Engineer: What surface does this 71-residue minibinder cover on the bacterial mRNA interferase YafQ?

The target sequence is: MLKPIYTRQFAKDLKKMQKPGKSPKKIKNIMDDLVNEIPLDVKHRDHKLIGYYKGRRECHVEADWLLIYKATEKEIIFERTGTHSDLFD

The starting binder is: NDPDANLTERDLALLVKVIMRMVDILEENPKISRKDFKAKVAEITRGHSKALQRLAMSESDWIYDTVKAMQ

Backbone model:
Amino acid sequence: MLKPIYTRQFAKDLKKMQKPGKSPKKIKNIMDDLVNEIPLDVKHRDHKLIGYYKGRRECHVEADWLLIYKATEKEIIFERTGTHSDLFD
Amino acid sequence: NDPDANLTERDLALLVKVIMRMVDILEENPKISRKDFKAKVAEITRGHSKALQRLAMSESDWIYDTVKAMQ
């Protein structure tokens, strides 16, 4: 079980996802699996990022709801969440 | 009135933990009313900063509505 760490930007990102149909339960289910080192279902398309994001991973809470995180042996750092536009535009 | 302008970095990190606890409350109590849910939110934030208490309460309607919609 990893120790979860939430960045300041992640907290702001999560608050911004306050929209109809965007339940925090959906992202919590994925975050709980990641904290417990349970492999994510293939539908979440979990994968490594490159470049400046080297060492981070990205997965899909939904088709246009991304979660960016970094895991070590002891900790998992939840860094960003949001739509493709929010994170990359 | 940007609520983030008055929050410490610690309060933002605690907010995420509080939101996750709020989801747990709704899963543990699937028939809970909005009023009773908000009372539990006040309870779990007691002892934290007033800024965190206000922000958790302001998030409570969104959390209640979206979790209930998933049933």

Analyst: It covers two lysine-rich helical stretches and the loop between them. Binder helix 1 runs from target Y6 and R8 across to K25 and K28, while helix 3 lies along the target loop from Q18 to S23. Every structure and change in binding here is computed rather than measured.

Engineer: Does the binder with D24R and E59D bind more tightly than the starting sequence?

Analyst: No, predicted binding is weaker. In helix 1, D24 forms a salt bridge with target K28, which arginine would probably repel. E59, in helix 3, only grazes target K15 and Q18. The candidate has no reliable pose, and the two effects cannot be separated here.

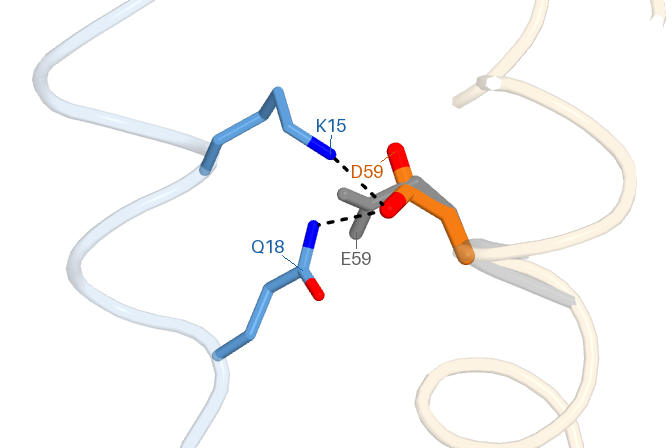
E59D beside target K15 and Q18, with the old side chain gray, the new one orange and target residues blue. Dashes in these pictures mark polar contacts in a single prediction; the description keeps to bonds found in a majority of the models.

Engineer: In which direction do D24G and V67R push binding?

Analyst: Downward, in the prediction. Glycine gives up the bridge to target K28 and tends to loosen helices. V67, in helix 3, skims target S23 and K25, so arginine there may meet like charge. Without a dependable pose, both explanations are inferences.

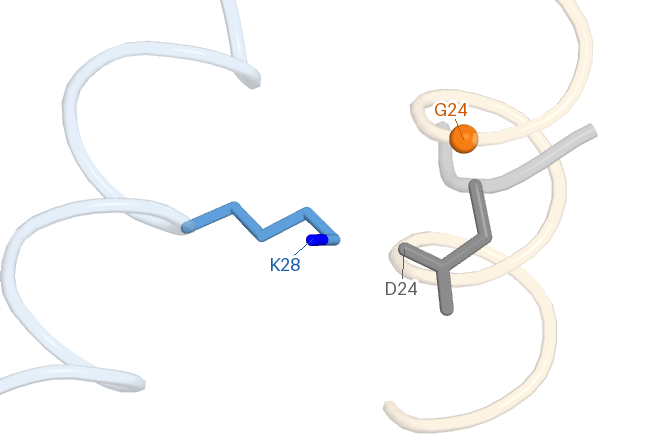
D24G beside target K28.

Engineer: Are K17V, M20E and W62Y together predicted to strengthen or weaken binding?

Analyst: To weaken it greatly. Binder K17 rests on target Y6, and M20 on K28 and M31. Binder W62 lies against Q18 and P24 and hydrogen-bonds to the target loop's backbone. The new arrangement is uncertain, but a charge near M31 or a smaller ring at the loop could each be costly.

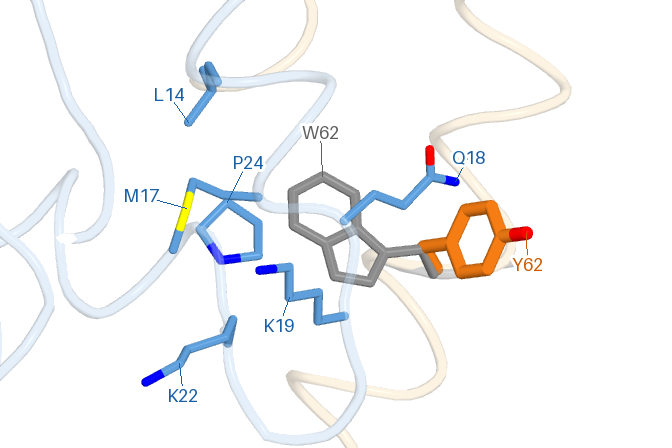
W62Y laid onto the earlier design's pose, with target Q18, K19, K22 and P24.

Engineer: Would you expect M20V with E59P to move affinity up or down?

Analyst: Down, as modelled. Valine may fall short of target K28 and M31, which methionine reaches, and proline may disrupt binder helix 3. There is no trustworthy pose to tell these apart.

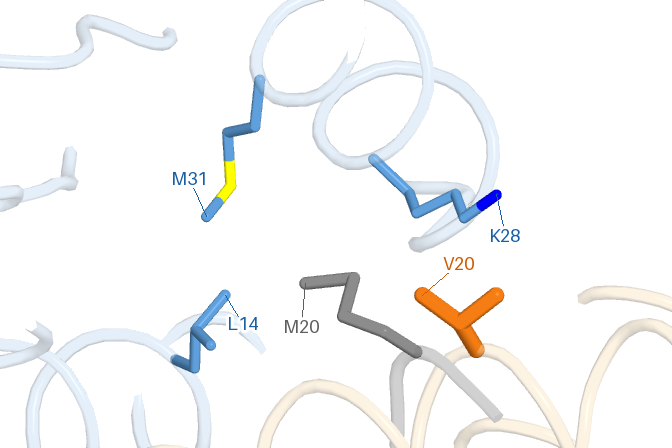
M20V among target L14, K28 and M31.

Engineer: Does V16I alone tighten binding?

Analyst: No, predicted binding is far weaker. V16, in helix 1, nestles among target Y6, F10, A11 and L14. Isoleucine adds just one carbon, which suggests a site with no spare room, although the candidate cannot be placed with confidence.

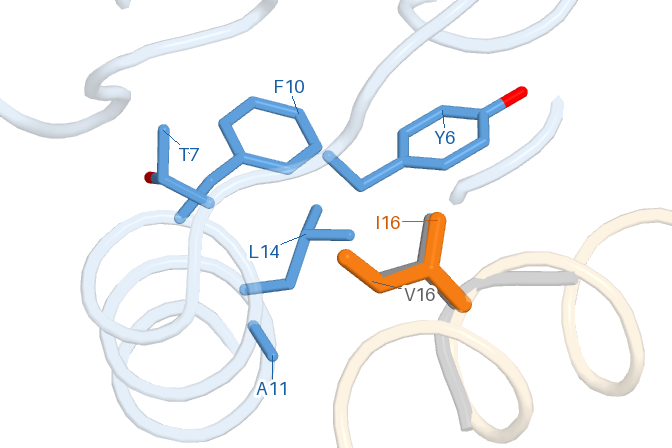
V16I among target Y6, F10, A11 and L14.

Engineer: Which way do D4Y and E9D push binding?

Analyst: Upward, in the prediction, so this candidate becomes the parent sequence for further mutations. In a binder loop, D4 hardly meets the target, whereas Y4 lies against A11, K12 and K15 and makes a backbone hydrogen bond to R8. In helix 1, E9 merely leans on target R8, while D9 forms a salt bridge with it. Binder E59 also gains a hydrogen bond to Q18. Either mutation could be responsible.

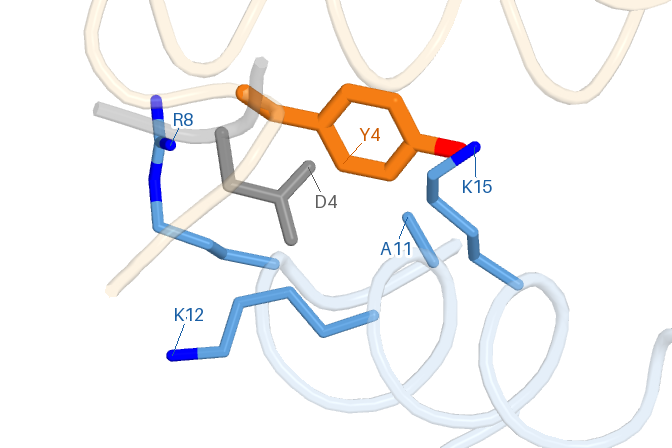
D4Y beside target R8, A11, K12 and K15.

Engineer: Is E59D by itself predicted to strengthen or weaken binding?

Analyst: Neither; predicted binding stays about the same, and E59 remains. The shorter acid keeps the salt bridge to target K15 but loses the hydrogen bond to Q18. This points toward D24R as the earlier problem, though the parent sequence differs.

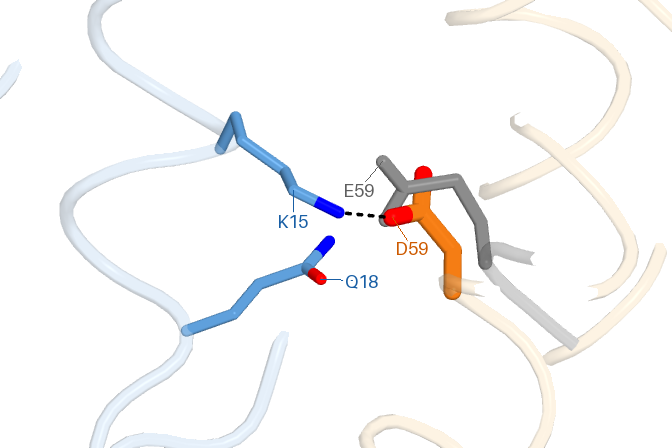
E59D beside target K15 and Q18.

Engineer: What is your view of T66E: affinity up or down?

Analyst: Up, as computed, and it is carried forward. T66, in helix 3, touches target S23 and P24. Glutamate stays against S23 and hydrogen-bonds to the backbone of G21, so its longer reach plausibly secures the target loop.

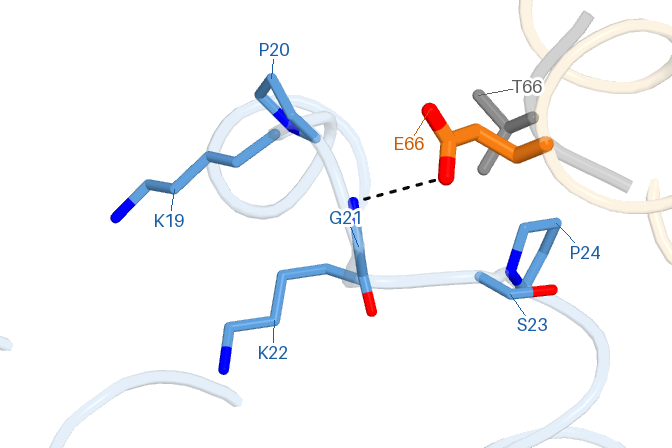
T66E along target K19 through P24.

Engineer: Does a candidate with D2E, Y4D and E66S bind more tightly than the parent sequence?

Analyst: No, it is predicted to bind far more weakly. Binder loop residue D2 has a salt bridge to target R8, but neither E2 nor D4 holds a lasting contact. S66 keeps target S23 and loses the bond to G21. Any of these losses could contribute.

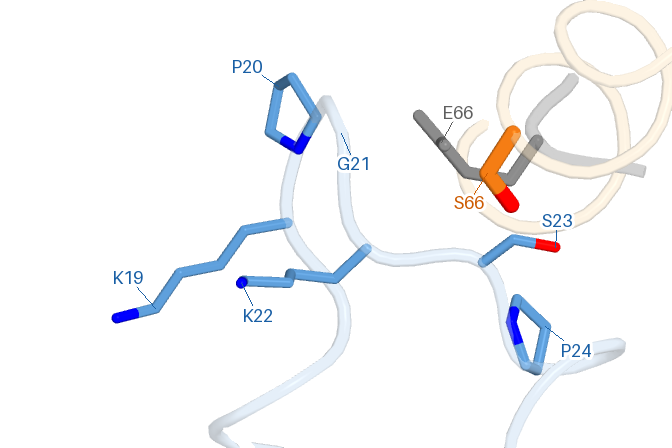
E66S near target G21, S23 and P24.

Engineer: Where does E59S send binding?

Analyst: Upward, by prediction, and it joins the parent sequence. Serine gives up the salt bridge to target K15 but keeps the hydrogen bond to Q18. Binder S58 now bonds to K15, I19 meets L14, and D2 pairs with K12. A small neutral side chain may let its neighbours settle closer.

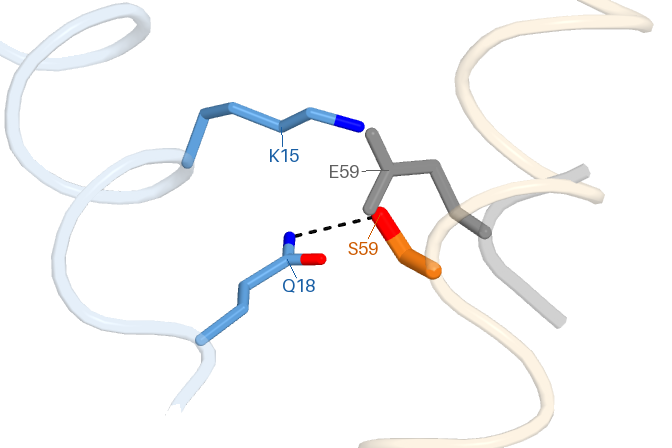
E59S beside target K15 and Q18.

Engineer: Should L15W with I63V strengthen or weaken binding?

Analyst: The pair is predicted to strengthen it, and both are kept. In helix 1, L15 has no stable partner, while tryptophan spreads over target A11, L14 and K15. In helix 3, V63 touches target P24 just as isoleucine does. The added packing is a plausible cause, but neither mutation is tested alone.

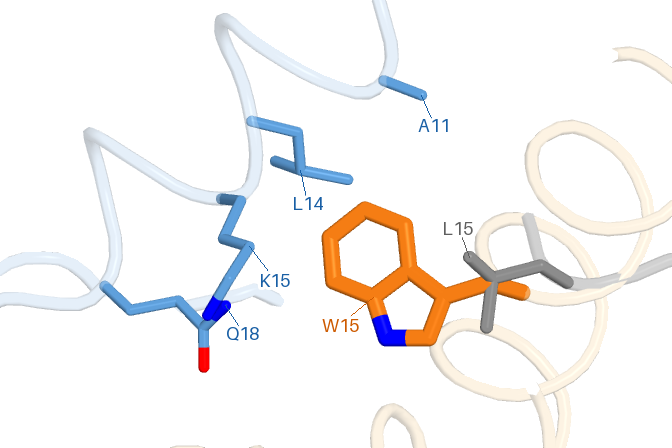
L15W beside target A11, L14, K15 and Q18.

Engineer: Do you expect Y4D to raise or lower affinity?

Analyst: Neither, it seems from the prediction, so Y4 stays. Aspartate loses the backbone bond to target R8 and the packing on K12, but forms a salt bridge with K15. Charge pairing may make up for the missing ring.

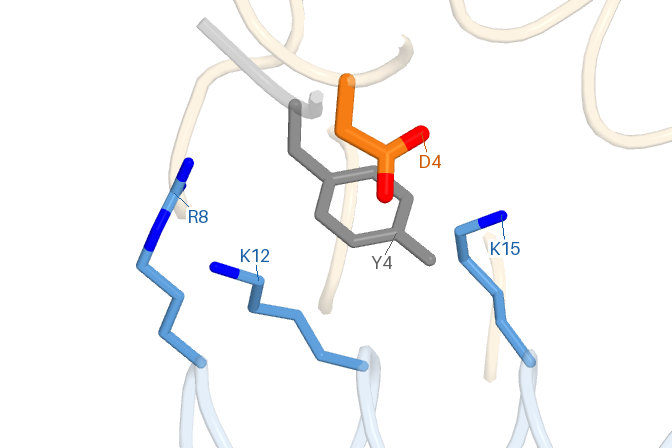
Y4D beside target R8, K12 and K15.

Engineer: Does combining D2E with Y4D give tighter binding?

Analyst: No, modelled binding is essentially unchanged, and neither is kept. E2 loses the bridges to target R8 and K12, while D4 again pairs with K15. That implicates E66S in the earlier large drop, although the mutations adopted since may cushion these two.

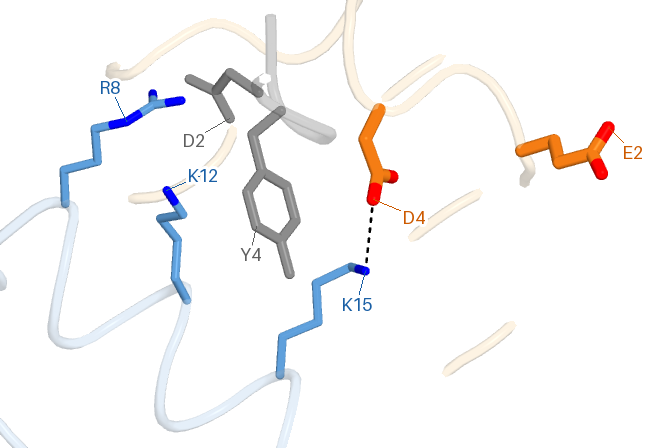
Y4D and D2E with target R8, K12 and K15.

Engineer: In which direction do M20I and E66D move binding?

Analyst: Downward, as predicted. Isoleucine keeps target K28 but trades M31 for Y6. Aspartate bonds to target S23 and the K25 backbone, giving up glutamate's hold on P20, G21 and K22. Both new side chains are shorter, so lost reach at either site may explain it.

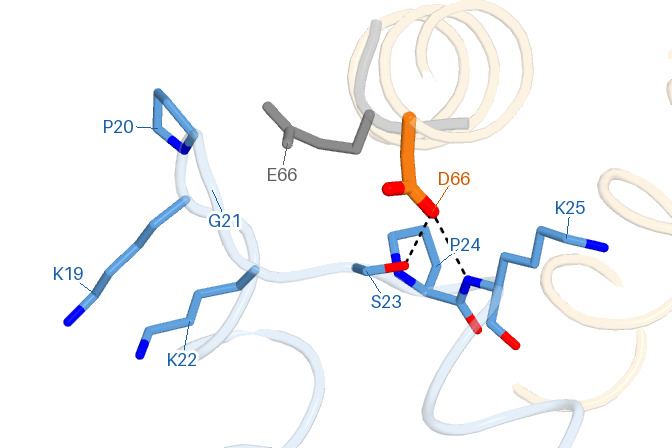
E66D along target K19 through K25.

Engineer: Are A5L, D9L and M70F predicted to strengthen or weaken binding?

Analyst: To weaken it. Binder loop position 5 only brushes target R8 either way. L9 still touches R8 but cannot form the salt bridge. In helix 3, F70 keeps target K25 and K26 but loses S23. The missing charge or the rigid ring could be responsible.

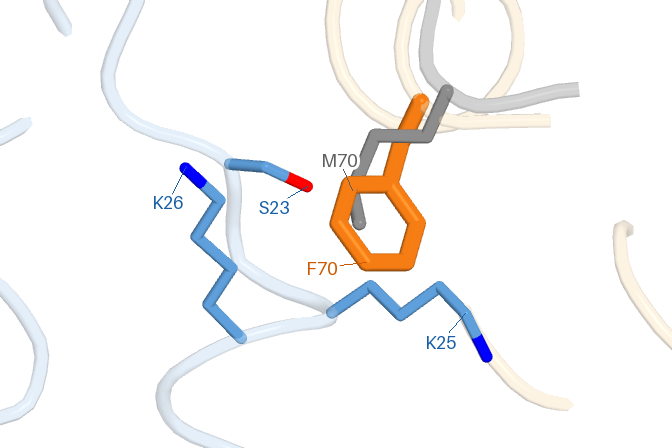
M70F beside target S23, K25 and K26.

Engineer: How do you read K17V, V23Q and W62F: affinity up or down?

Analyst: Sharply down, as computed. V17 still meets target Y6. In helix 1, polar Q23 loses valine's contact with target P24. F62 packs against the target loop but lacks tryptophan's ring NH, and the bond to the K22 backbone disappears. Both candidates replacing W62 fare very poorly, but both also carry K17V and another mutation, so the cause is not isolated.

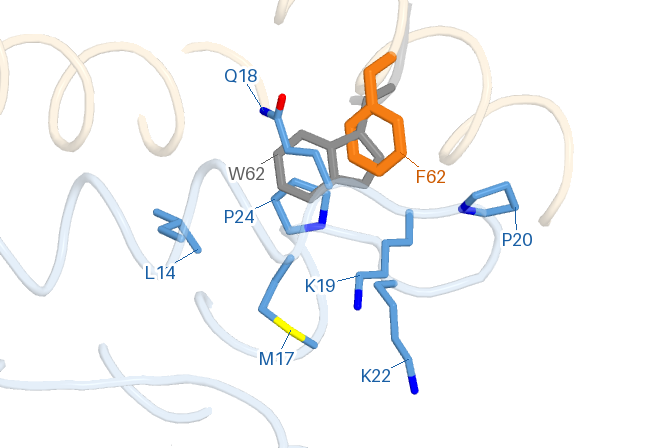
W62F among target Q18, K19, K22 and P24.

Engineer: Does the candidate with L12Y, A13I and L55S bind more tightly than the parent sequence?

Analyst: Yes, it is predicted to, and all three are kept. In helix 1, Y12 retains target A11 and exchanges R8 for K12, while position 13 remains at the fringe of Y6. In helix 3, S55 gives up leucine's contact with target K15. Binder Y4 gains a hydrogen bond to Q18, but other contacts lapse, so the contacts do not clearly explain the gain.

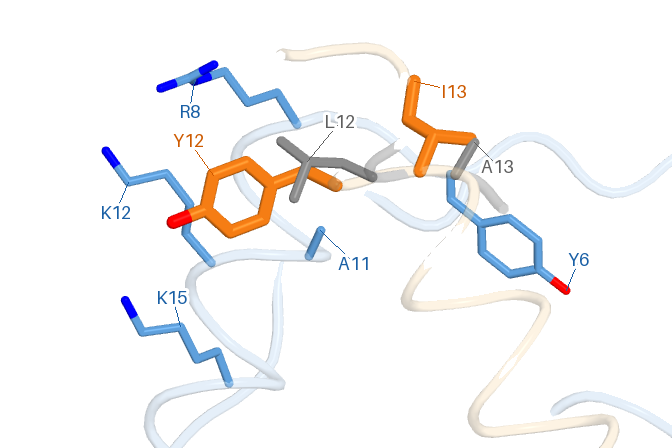
L12Y and A13I with target Y6, R8, A11, K12 and K15.

Engineer: Which candidate ranks highest overall?

Analyst: That one, with predicted binding far better than the start. It carries D4Y, E9D, L12Y, A13I, L15W, L55S, E59S, I63V and T66E.

Its sequence is: NDPYANLTDRDYILWVKVIMRMVDILEENPKISRKDFKAKVAEITRGHSKALQRSAMSSSDWVYDEVKAMQ

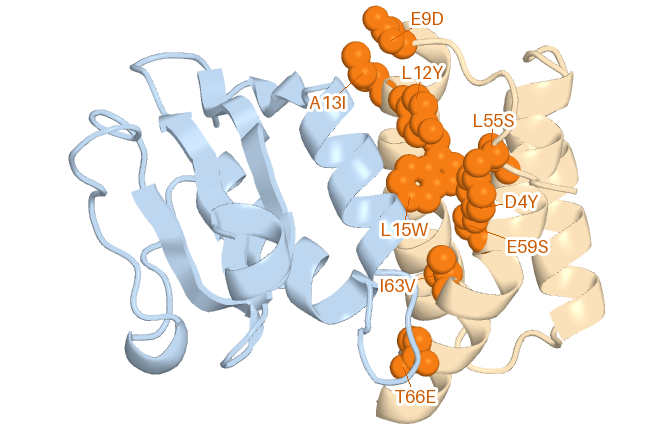
The whole final complex, target pale blue and binder pale orange, with side chains that differ from the start as orange spheres.

Engineer: What does this target want from a binder?

Analyst: The predictions favor a nonpolar centre bordered by acids. On binder helix 1, that means compact V16 against target Y6, F10 and A11, broad W15 over L14 and K15, long M20 reaching M31, and V23 on P24. Around them, binder D9, D24 and E27 pair with target R8, K28 and K25, respectively.

On helix 3, they favor hydrogen bonds to the target loop: small S59 to Q18, W62 to the K22 backbone, and long E66 to the G21 backbone, with flexible M70 alongside. Single mutations support V16, S59 and E66; the rest is inferred from grouped mutations or contacts. Binder position 4 accepts tyrosine or aspartate.

The predictions argue most directly against enlarging V16. More tentatively, they disfavor replacing W62, shortening M20 or E66, removing the acids at 9 and 24, putting glycine or proline in the helices, and facing the target's lysines with arginine.